Side chain choices in a minibinder for a DUF805 protein

The target, a DUF805 domain-containing protein from Actinomycetota: MPIVTAIKLGFLNYVNYKGRARRGDFWWWFLFTIVAQFIISGASSSAGNLFSAALFLPHIMFGIRRMHDVNKKGWWILFPIANLIFWAQPSDAGVNRFGPPAPPTNF

The starting design, a 94-residue minibinder: GLAEEFKKMEASPEPSPEQQKKQLAKLEAMFKSFEKPPELRKEIAKLIEAIMKKIPDKNSPAYIFLKHGKIVAEMPFKELRKERMKILAEALDN

A model of the two together, with the target as the first chain:
Amino acid sequence: MPIVTAIKLGFLNYVNYKGRARRGDFWWWFLFTIVAQFIISGASSSAGNLFSAALFLPHIMFGIRRMHDVNKKGWWILFPIANLIFWAQPSDAGVNRFGPPAPPTNF
Amino acid sequence: GLAEEFKKMEASPEPSPEQQKKQLAKLEAMFKSFEKPPELRKEIAKLIEAIMKKIPDKNSPAYIFLKHGKIVAEMPFKELRKERMKILAEALDN
Repeated sequence: MPIVTAIKLGFLNYVNYKGRARRGDFWWWFLFTIVAQFIISGASSSAGNLFSAALFLPHIMFGIRRMHDVNKKGWWILFPIANLIFWAQPSDAGVNRFGPPAPPTNF
Repeated sequence: GLAEEFKKMEASPEPSPEQQKKQLAKLEAMFKSFEKPPELRKEIAKLIEAIMKKIPDKNSPAYIFLKHGKIVAEMPFKELRKERMKILAEALDN
């Protein structure tokens, strides 16, 4: 299931900023972060803040790898609107300065 | 439209060291805003642990997700912030 793959990729690679991330994997991950935040914050605002803290680094690292896939340095994740536009772009063709395109992952 | 906005963003020069530092400071301030009193964090960690015990598949996304939440809840917040910002600063320049 694509959402299962995305969740595992995000948390298992939470310190990994190297390499590239596929567009589909990143946007399934992003959907998960929105839904989980909504559900958890609805149950408890304190729990919601805690899970924002927990998602902070995994989300950033996934976002950096996604930027690498469009041949951009990680700094671009800090710039609103620009980050969303770049995160939505198709994969950079072939090998780039951050490596080859990420292979499909099947969990 | 969006195509025109994309071309403007793609052509933008890389942010200056000063802008990078400013955006990092904003990000750290946002992370600091997630702080809750230690007693509340301990109570949430206990709840997470109780839920995790009811999940038999430790390789499931739910279990992995909750495990990360528990680790974050159990670490003193000042230590957590320092560790996360250190890793972030290293990562952004790549």

The site is broad, helical and mostly hydrophobic. The binder's first two helices lie around target Trp75, Leu78 and Phe79, with helix 2 continuing to Phe56 and Ala53. Helix 3 covers target Leu50 and Phe51, helix 4 meets Phe11, and helix 5 runs from Leu57 toward Tyr17 and Trp75. All structures and effects on binding here are computed predictions, not measurements.

Problem: In predicted binding, is the Leu40Lys variant an improvement or a regression over the starting design?

Solution: An improvement, and it is carried forward. Leu40 in binder helix 3 only grazes target Ser46, and lysine makes no lasting contact. Elsewhere, binder Gln20 gains a hydrogen bond to target Trp75. A charged side chain may suit this marginal position, though the local contacts explain little.

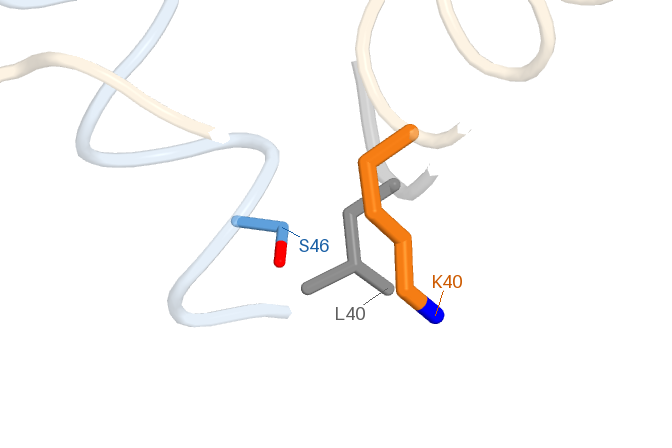
Leu40Lys near target Ser46, with the old side chain gray, the new one orange and the target blue. Only one of the repeated predictions is pictured each time, with dashes for its possible hydrogen bonds; the text follows the consensus of the predictions, so the two can differ.

Problem: Does predicted binding get worse or better with Phe34His and Asn94Val?

Solution: Far worse, most likely, so neither is kept. Phe34 in binder helix 2 rests on target Ser52 and Ala53, and histidine loses both. At the binder's tail, valine keeps target Tyr17 but loses a backbone hydrogen bond with Gly74. Either replacement could be responsible.

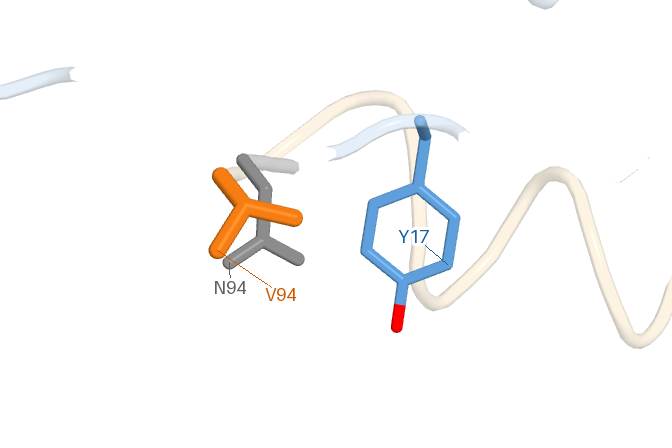
Asn94Val beside target Tyr17.

Problem: True or false: Gln20Phe would boost the binder's predicted affinity.

Solution: False; predicted affinity stays about level, and glutamine remains. In binder helix 2, phenylalanine gives up the hydrogen bond to target Trp75 but still packs against it and reaches Leu78. The added nonpolar contact may offset the lost bond.

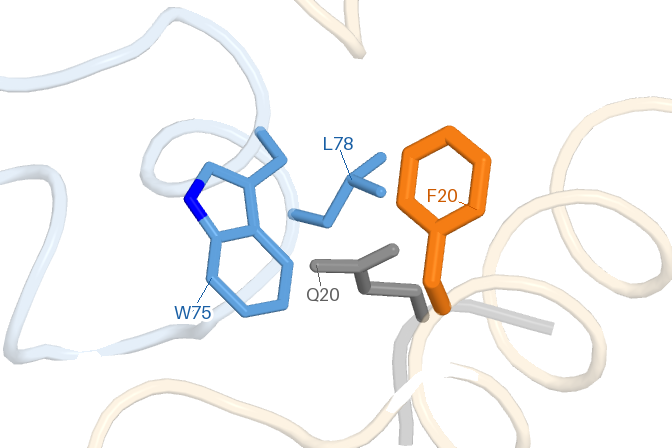
Gln20Phe with target Trp75 and Leu78.

Problem: Is modelled binding worse or better with Arg84His and Met85Leu?

Solution: Much worse, and both are dropped. In binder helix 5, Arg84 and Met85 each lie against target Phe56. Histidine holds only target Leu57, and leucine makes no stable contact. Long, flexible side chains may be needed to reach that ring, although the two effects cannot be separated.

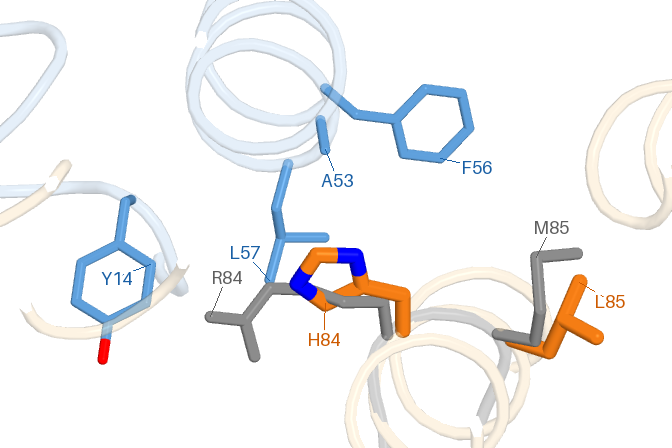
Arg84His and Met85Leu with target Tyr14, Ala53, Phe56 and Leu57.

Problem: Is Gln20Leu with Ala91Leu a predicted improvement or regression over the best design so far?

Solution: A large regression, so the pair is discarded. Binder Leu20 loses the hydrogen bond to target Trp75 while adding Phe79. In helix 5, Leu91 keeps alanine's partners, target Tyr17 and Met61, and adds Ile64. Since position 20 tolerates phenylalanine, crowding at 91 is a plausible but unproven cause.

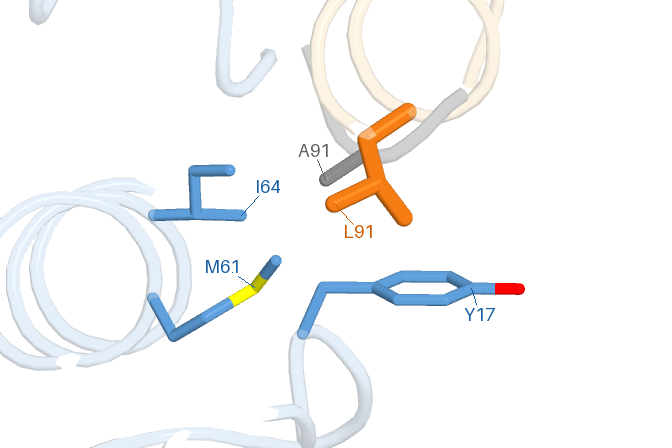
Ala91Leu among target Tyr17, Met61 and Ile64.

Problem: Should we expect worse or better binding from Phe34Ser and Phe65Tyr?

Solution: Far worse is the prediction, and neither stays. Serine loses Phe34's hold on target Ser52 and Ala53. In binder helix 4, tyrosine trades target Ile40 for Phe32 and Leu55, bringing a hydroxyl into greasy surroundings. This second setback without Phe34 suggests that its ring matters, though neither trial isolates it.

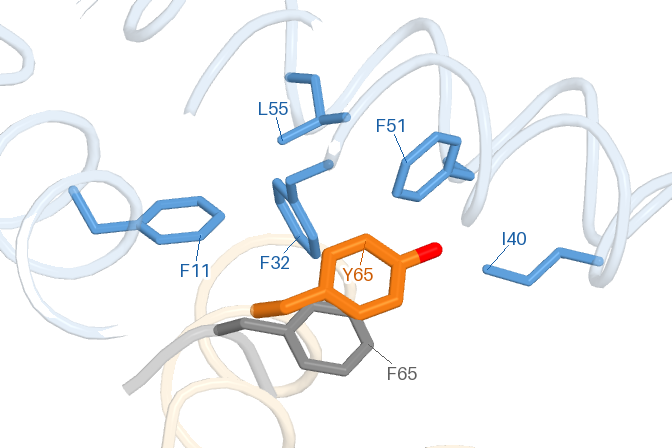
Phe65Tyr among target Phe11, Phe32, Ile40, Phe51 and Leu55.

Problem: True or false: Glu90Val would raise the computed affinity.

Solution: False; computed affinity holds about steady, and glutamate stays. Valine in binder helix 5 still leans on target Tyr17 but cannot form glutamate's hydrogen bond to it. That bond apparently contributes little, perhaps because water competes for it.

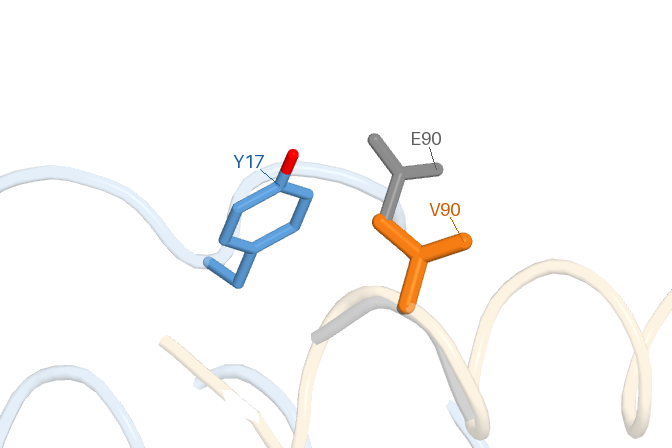
Glu90Val beside target Tyr17.

Problem: Is predicted binding worse or better with Pro13Gly and Ile64Leu?

Solution: Better, and both join the best design so far. Glycine makes the binder's first loop more flexible, while only brushing target Lys73 and Trp76. In helix 4, leucine meets the same target residues as isoleucine: Lys8, Phe11 and Leu12. Binder Met9 also gains target Trp75 and Phe79. A resettled loop or leucine's greater preference for helices could explain the gain.

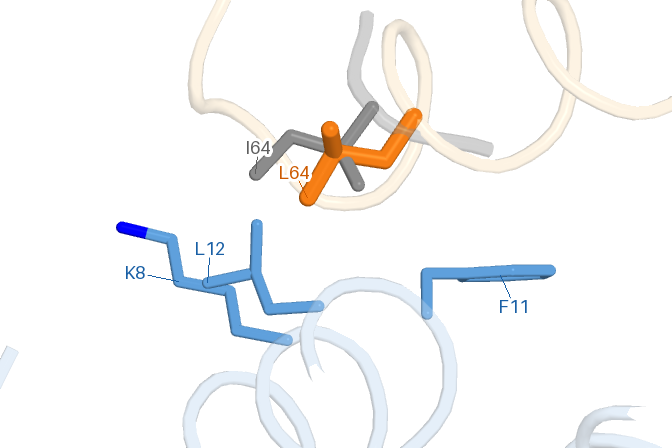
Ile64Leu against target Lys8, Phe11 and Leu12.

Problem: In modelled binding, is Gln20Ile with His68Leu an improvement or a regression?

Solution: A large regression, so both are left behind. Binder Ile20 still touches target Trp75. In helix 4, Leu68 keeps histidine's partners, target Phe11 and Tyr14, and adds Ala54 and Pro58. The extra contacts do not explain the drop, but histidine's flat, polar ring may fit these aromatics better.

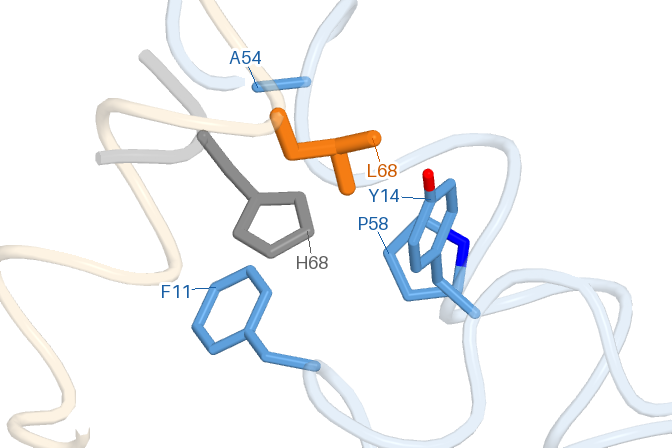
His68Leu with target Phe11, Tyr14, Ala54 and Pro58.

Problem: Does predicted binding get worse or better with Lys36Val and Asn94Tyr?

Solution: Better, most likely, and both are carried forward. In the loop after binder helix 2, valine keeps target Ser46 and Asn49 and adds hydrophobic Leu50. At the tail, tyrosine gives up backbone hydrogen bonds to target His68 and Gly74 and spreads across Tyr17, Lys18, His68 and Phe98. Broader packing at either position could supply the gain.

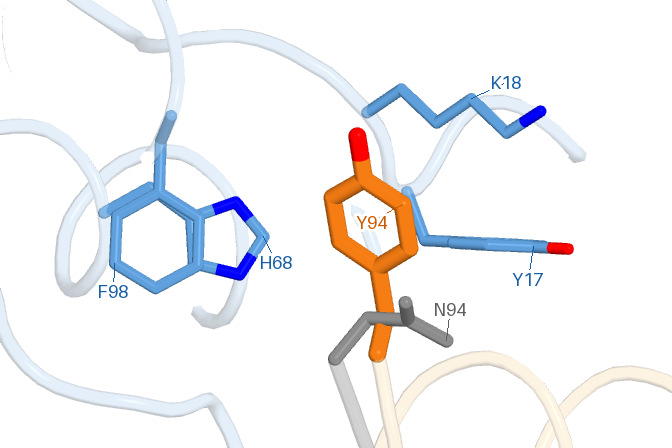
Asn94Tyr with target Tyr17, Lys18, His68 and Phe98.

Problem: True or false: Gln23Met with Ile44Met would boost predicted affinity.

Solution: False; predicted affinity hardly moves, and neither is adopted. In binder helix 2, Met23 adds target Trp75 and Phe79 to the existing Leu78 contact. In helix 3, Met44 covers target Ser46, Ala47 and Leu50 just as isoleucine does. The wider reach brings no evident benefit.

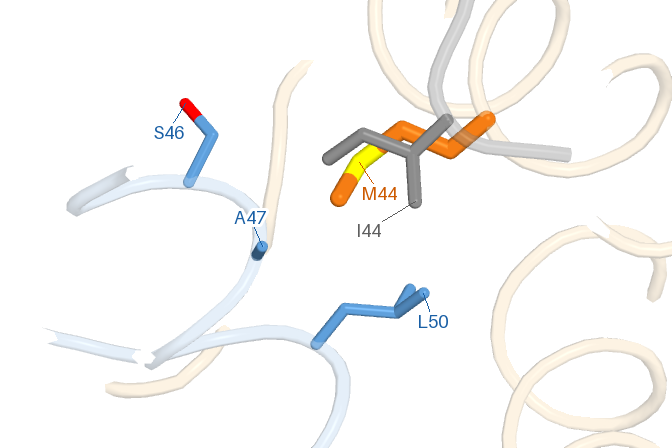
Ile44Met over target Ser46, Ala47 and Leu50.

Problem: Is computed binding worse or better with Lys40Leu and Leu92Phe?

Solution: Neither, so the best design so far stands. Binder position 40 only skims target Ser46 either way. In helix 5, Phe92 retains target Ile64, Gly74, Trp75 and Ile77 and adds Ile60 and Leu78. Because Lys40Leu undoes an earlier gain, opposing effects might be cancelling.

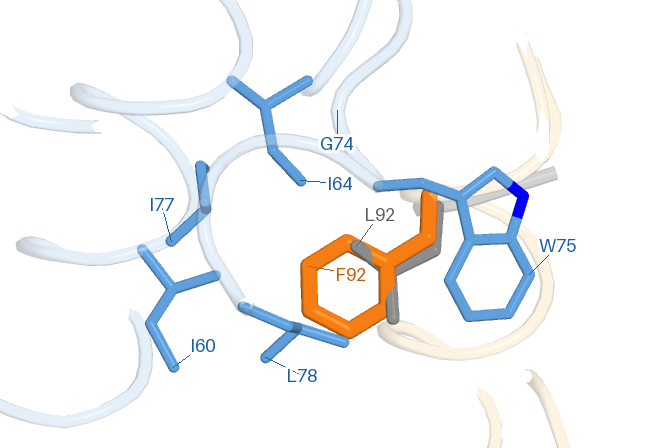
Leu92Phe among target Ile60, Ile64, Gly74, Trp75, Ile77 and Leu78.

Problem: Is Met9Leu a predicted improvement or regression?

Solution: Neither; it performs on par, and methionine stays. Leucine in binder helix 1 loses target Trp75 but keeps Trp76 and Phe79. A shorter hydrophobic side chain seems sufficient for this aromatic patch.

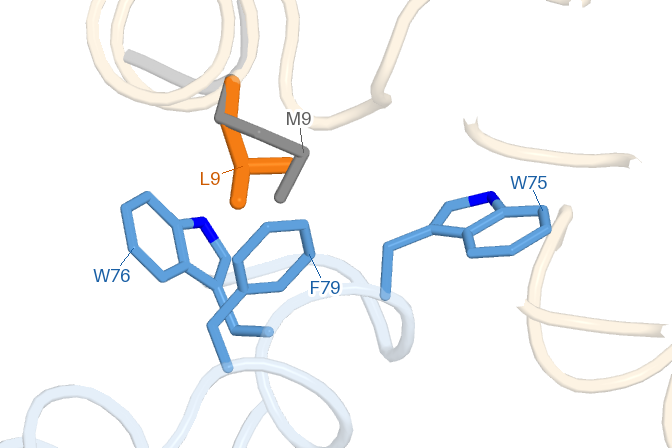
Met9Leu beside target Trp75, Trp76 and Phe79.

Problem: Does modelled binding weaken or strengthen with Asp93Glu and Tyr94Gln?

Solution: Most likely neither, and the pair is not kept. Binder Asp93 has only glancing contact with target Lys73 and Trp75, and glutamate has none that persists. Gln94 keeps target Tyr17 but loses Lys18, His68 and Phe98. This suggests that tyrosine's broad packing is dispensable.

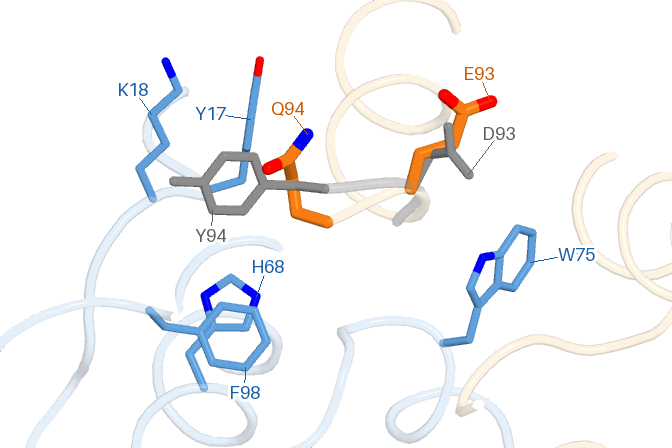
Asp93Glu and Tyr94Gln with target Tyr17, Lys18, His68, Trp75 and Phe98.

Problem: True or false: Gln23Phe with Ser60Arg would increase predicted affinity.

Solution: False; predicted affinity falls sharply, and both are rejected. Binder Phe23 adds target Trp75 alongside Leu78. In the loop before helix 4, Ser60 grazes target Lys8, whereas arginine finds no steady partner. Repulsion from that lysine or an awkwardly rigid ring at 23 could be the cause.

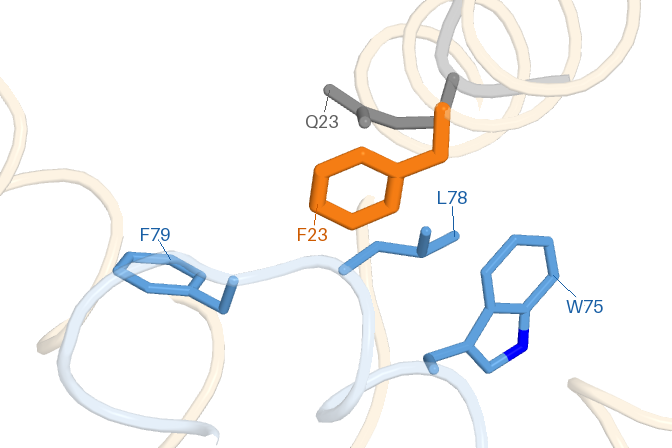
Gln23Phe near target Trp75, Leu78 and Phe79.

Problem: Is predicted binding worse or better with Leu24Phe and Leu92Met?

Solution: Neither; it is about unchanged, and both leucines remain. In binder helix 2, Phe24 keeps target Trp75 and adds Leu78. Met92 exchanges target Ile64 for Leu78 and gains backbone hydrogen bonds with Gly74 and Trp75. This patch appears to accept several hydrophobic shapes.

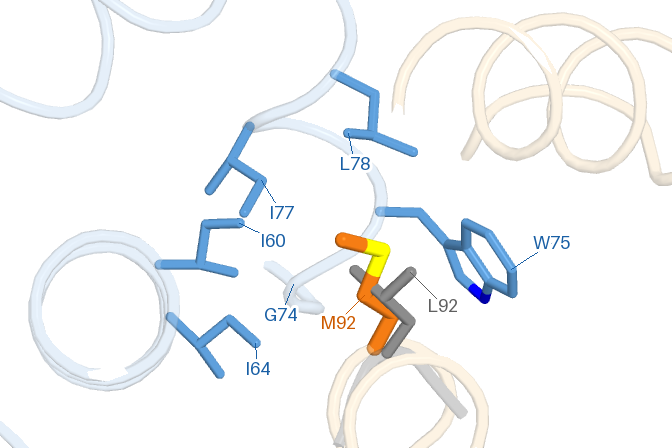
Leu92Met among target Ile60, Ile64, Gly74, Trp75, Ile77 and Leu78.

Problem: In computed binding, is Ile44Ala an improvement or a regression?

Solution: Neither; the two are on par, and isoleucine stays. Binder Ile44 covers target Ser46, Ala47 and Leu50, while alanine scarcely reaches Leu50. Losing that packing at so little cost suggests this side chain carries little of the interface.

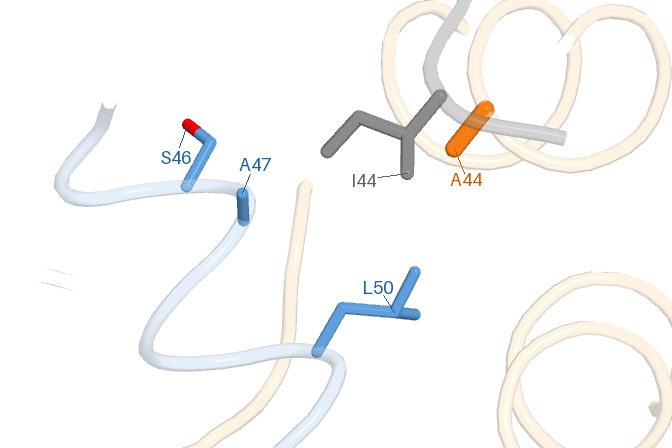
Ile44Ala near target Ser46, Ala47 and Leu50.

Problem: Is binding expected to get worse or better with Phe65Trp?

Solution: Most likely neither, so phenylalanine is retained. The binder's tryptophan keeps target Phe11, Phe32, Ala36, Ile40 and Phe51, losing only Leu55. This hydrophobic pocket seems to have room for a larger ring without rewarding it.

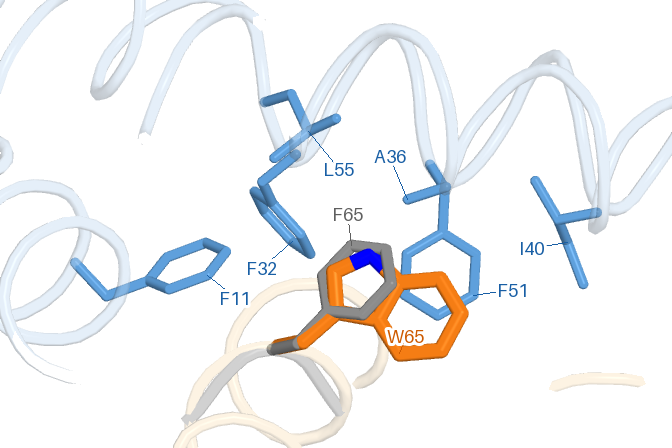
Phe65Trp among target Phe11, Phe32, Ala36, Ile40, Phe51 and Leu55.

Problem: True or false: Leu88Trp would boost modelled affinity.

Solution: False; modelled affinity stays about level, and leucine remains. In binder helix 5, tryptophan keeps target Phe56 and Ile60 and adds Leu57. Leucine may already cover the useful nonpolar surface here.

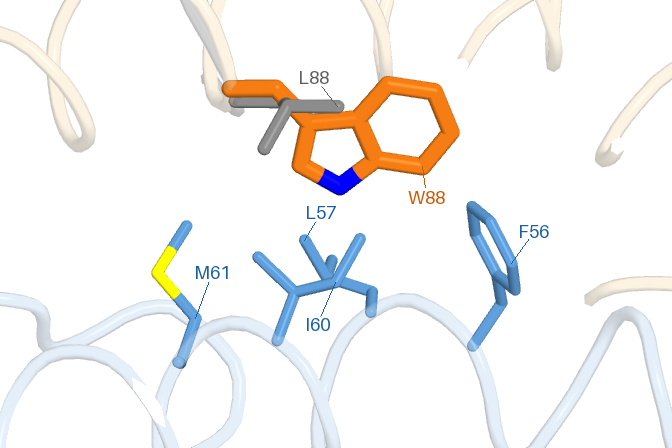
Leu88Trp with target Phe56, Leu57, Ile60 and Met61.

The best design overall carries Pro13Gly, Lys36Val, Leu40Lys, Ile64Leu and Asn94Tyr. It is predicted to bind far better than the start, and its interface is modelled with confidence.

Its sequence: GLAEEFKKMEASGEPSPEQQKKQLAKLEAMFKSFEVPPEKRKEIAKLIEAIMKKIPDKNSPAYLFLKHGKIVAEMPFKELRKERMKILAEALDY

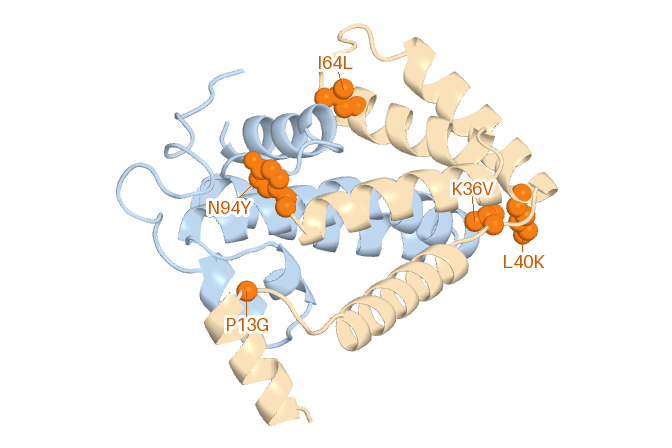
The final complex, with the target pale blue, the binder pale orange and side chains that differ from the start as orange spheres.

For this target, the predictions favor a wide hydrophobic face. Binder Phe31 and Phe34 cover the target helix around Ala53, an aromatic at binder position 65 fills the pocket by target Phe11 and Phe51, and binder Leu88 and Leu92 span target Phe56 to Trp75. Binder positions 9, 88 and 92 accept other hydrophobic side chains, and 65 accepts tryptophan, while 44 and 90 seem undemanding. Around the edges, the predictions favor Lys40, Gly13 together with Leu64, and Val36 together with Tyr94.

They also favor keeping the binder's Phe34, His68, long Arg84 and Met85, and small Ala91. The replacements to avoid are polar residues at 34, shorter ones at 84 and 85, and leucine at 68 or 91, with caution over Phe23, Arg60, Tyr65 and leucine or isoleucine at 20. Each warning comes from a paired trial, so individual blame is uncertain. Adding bulk just to touch more of the target is not a dependable route to better predicted binding.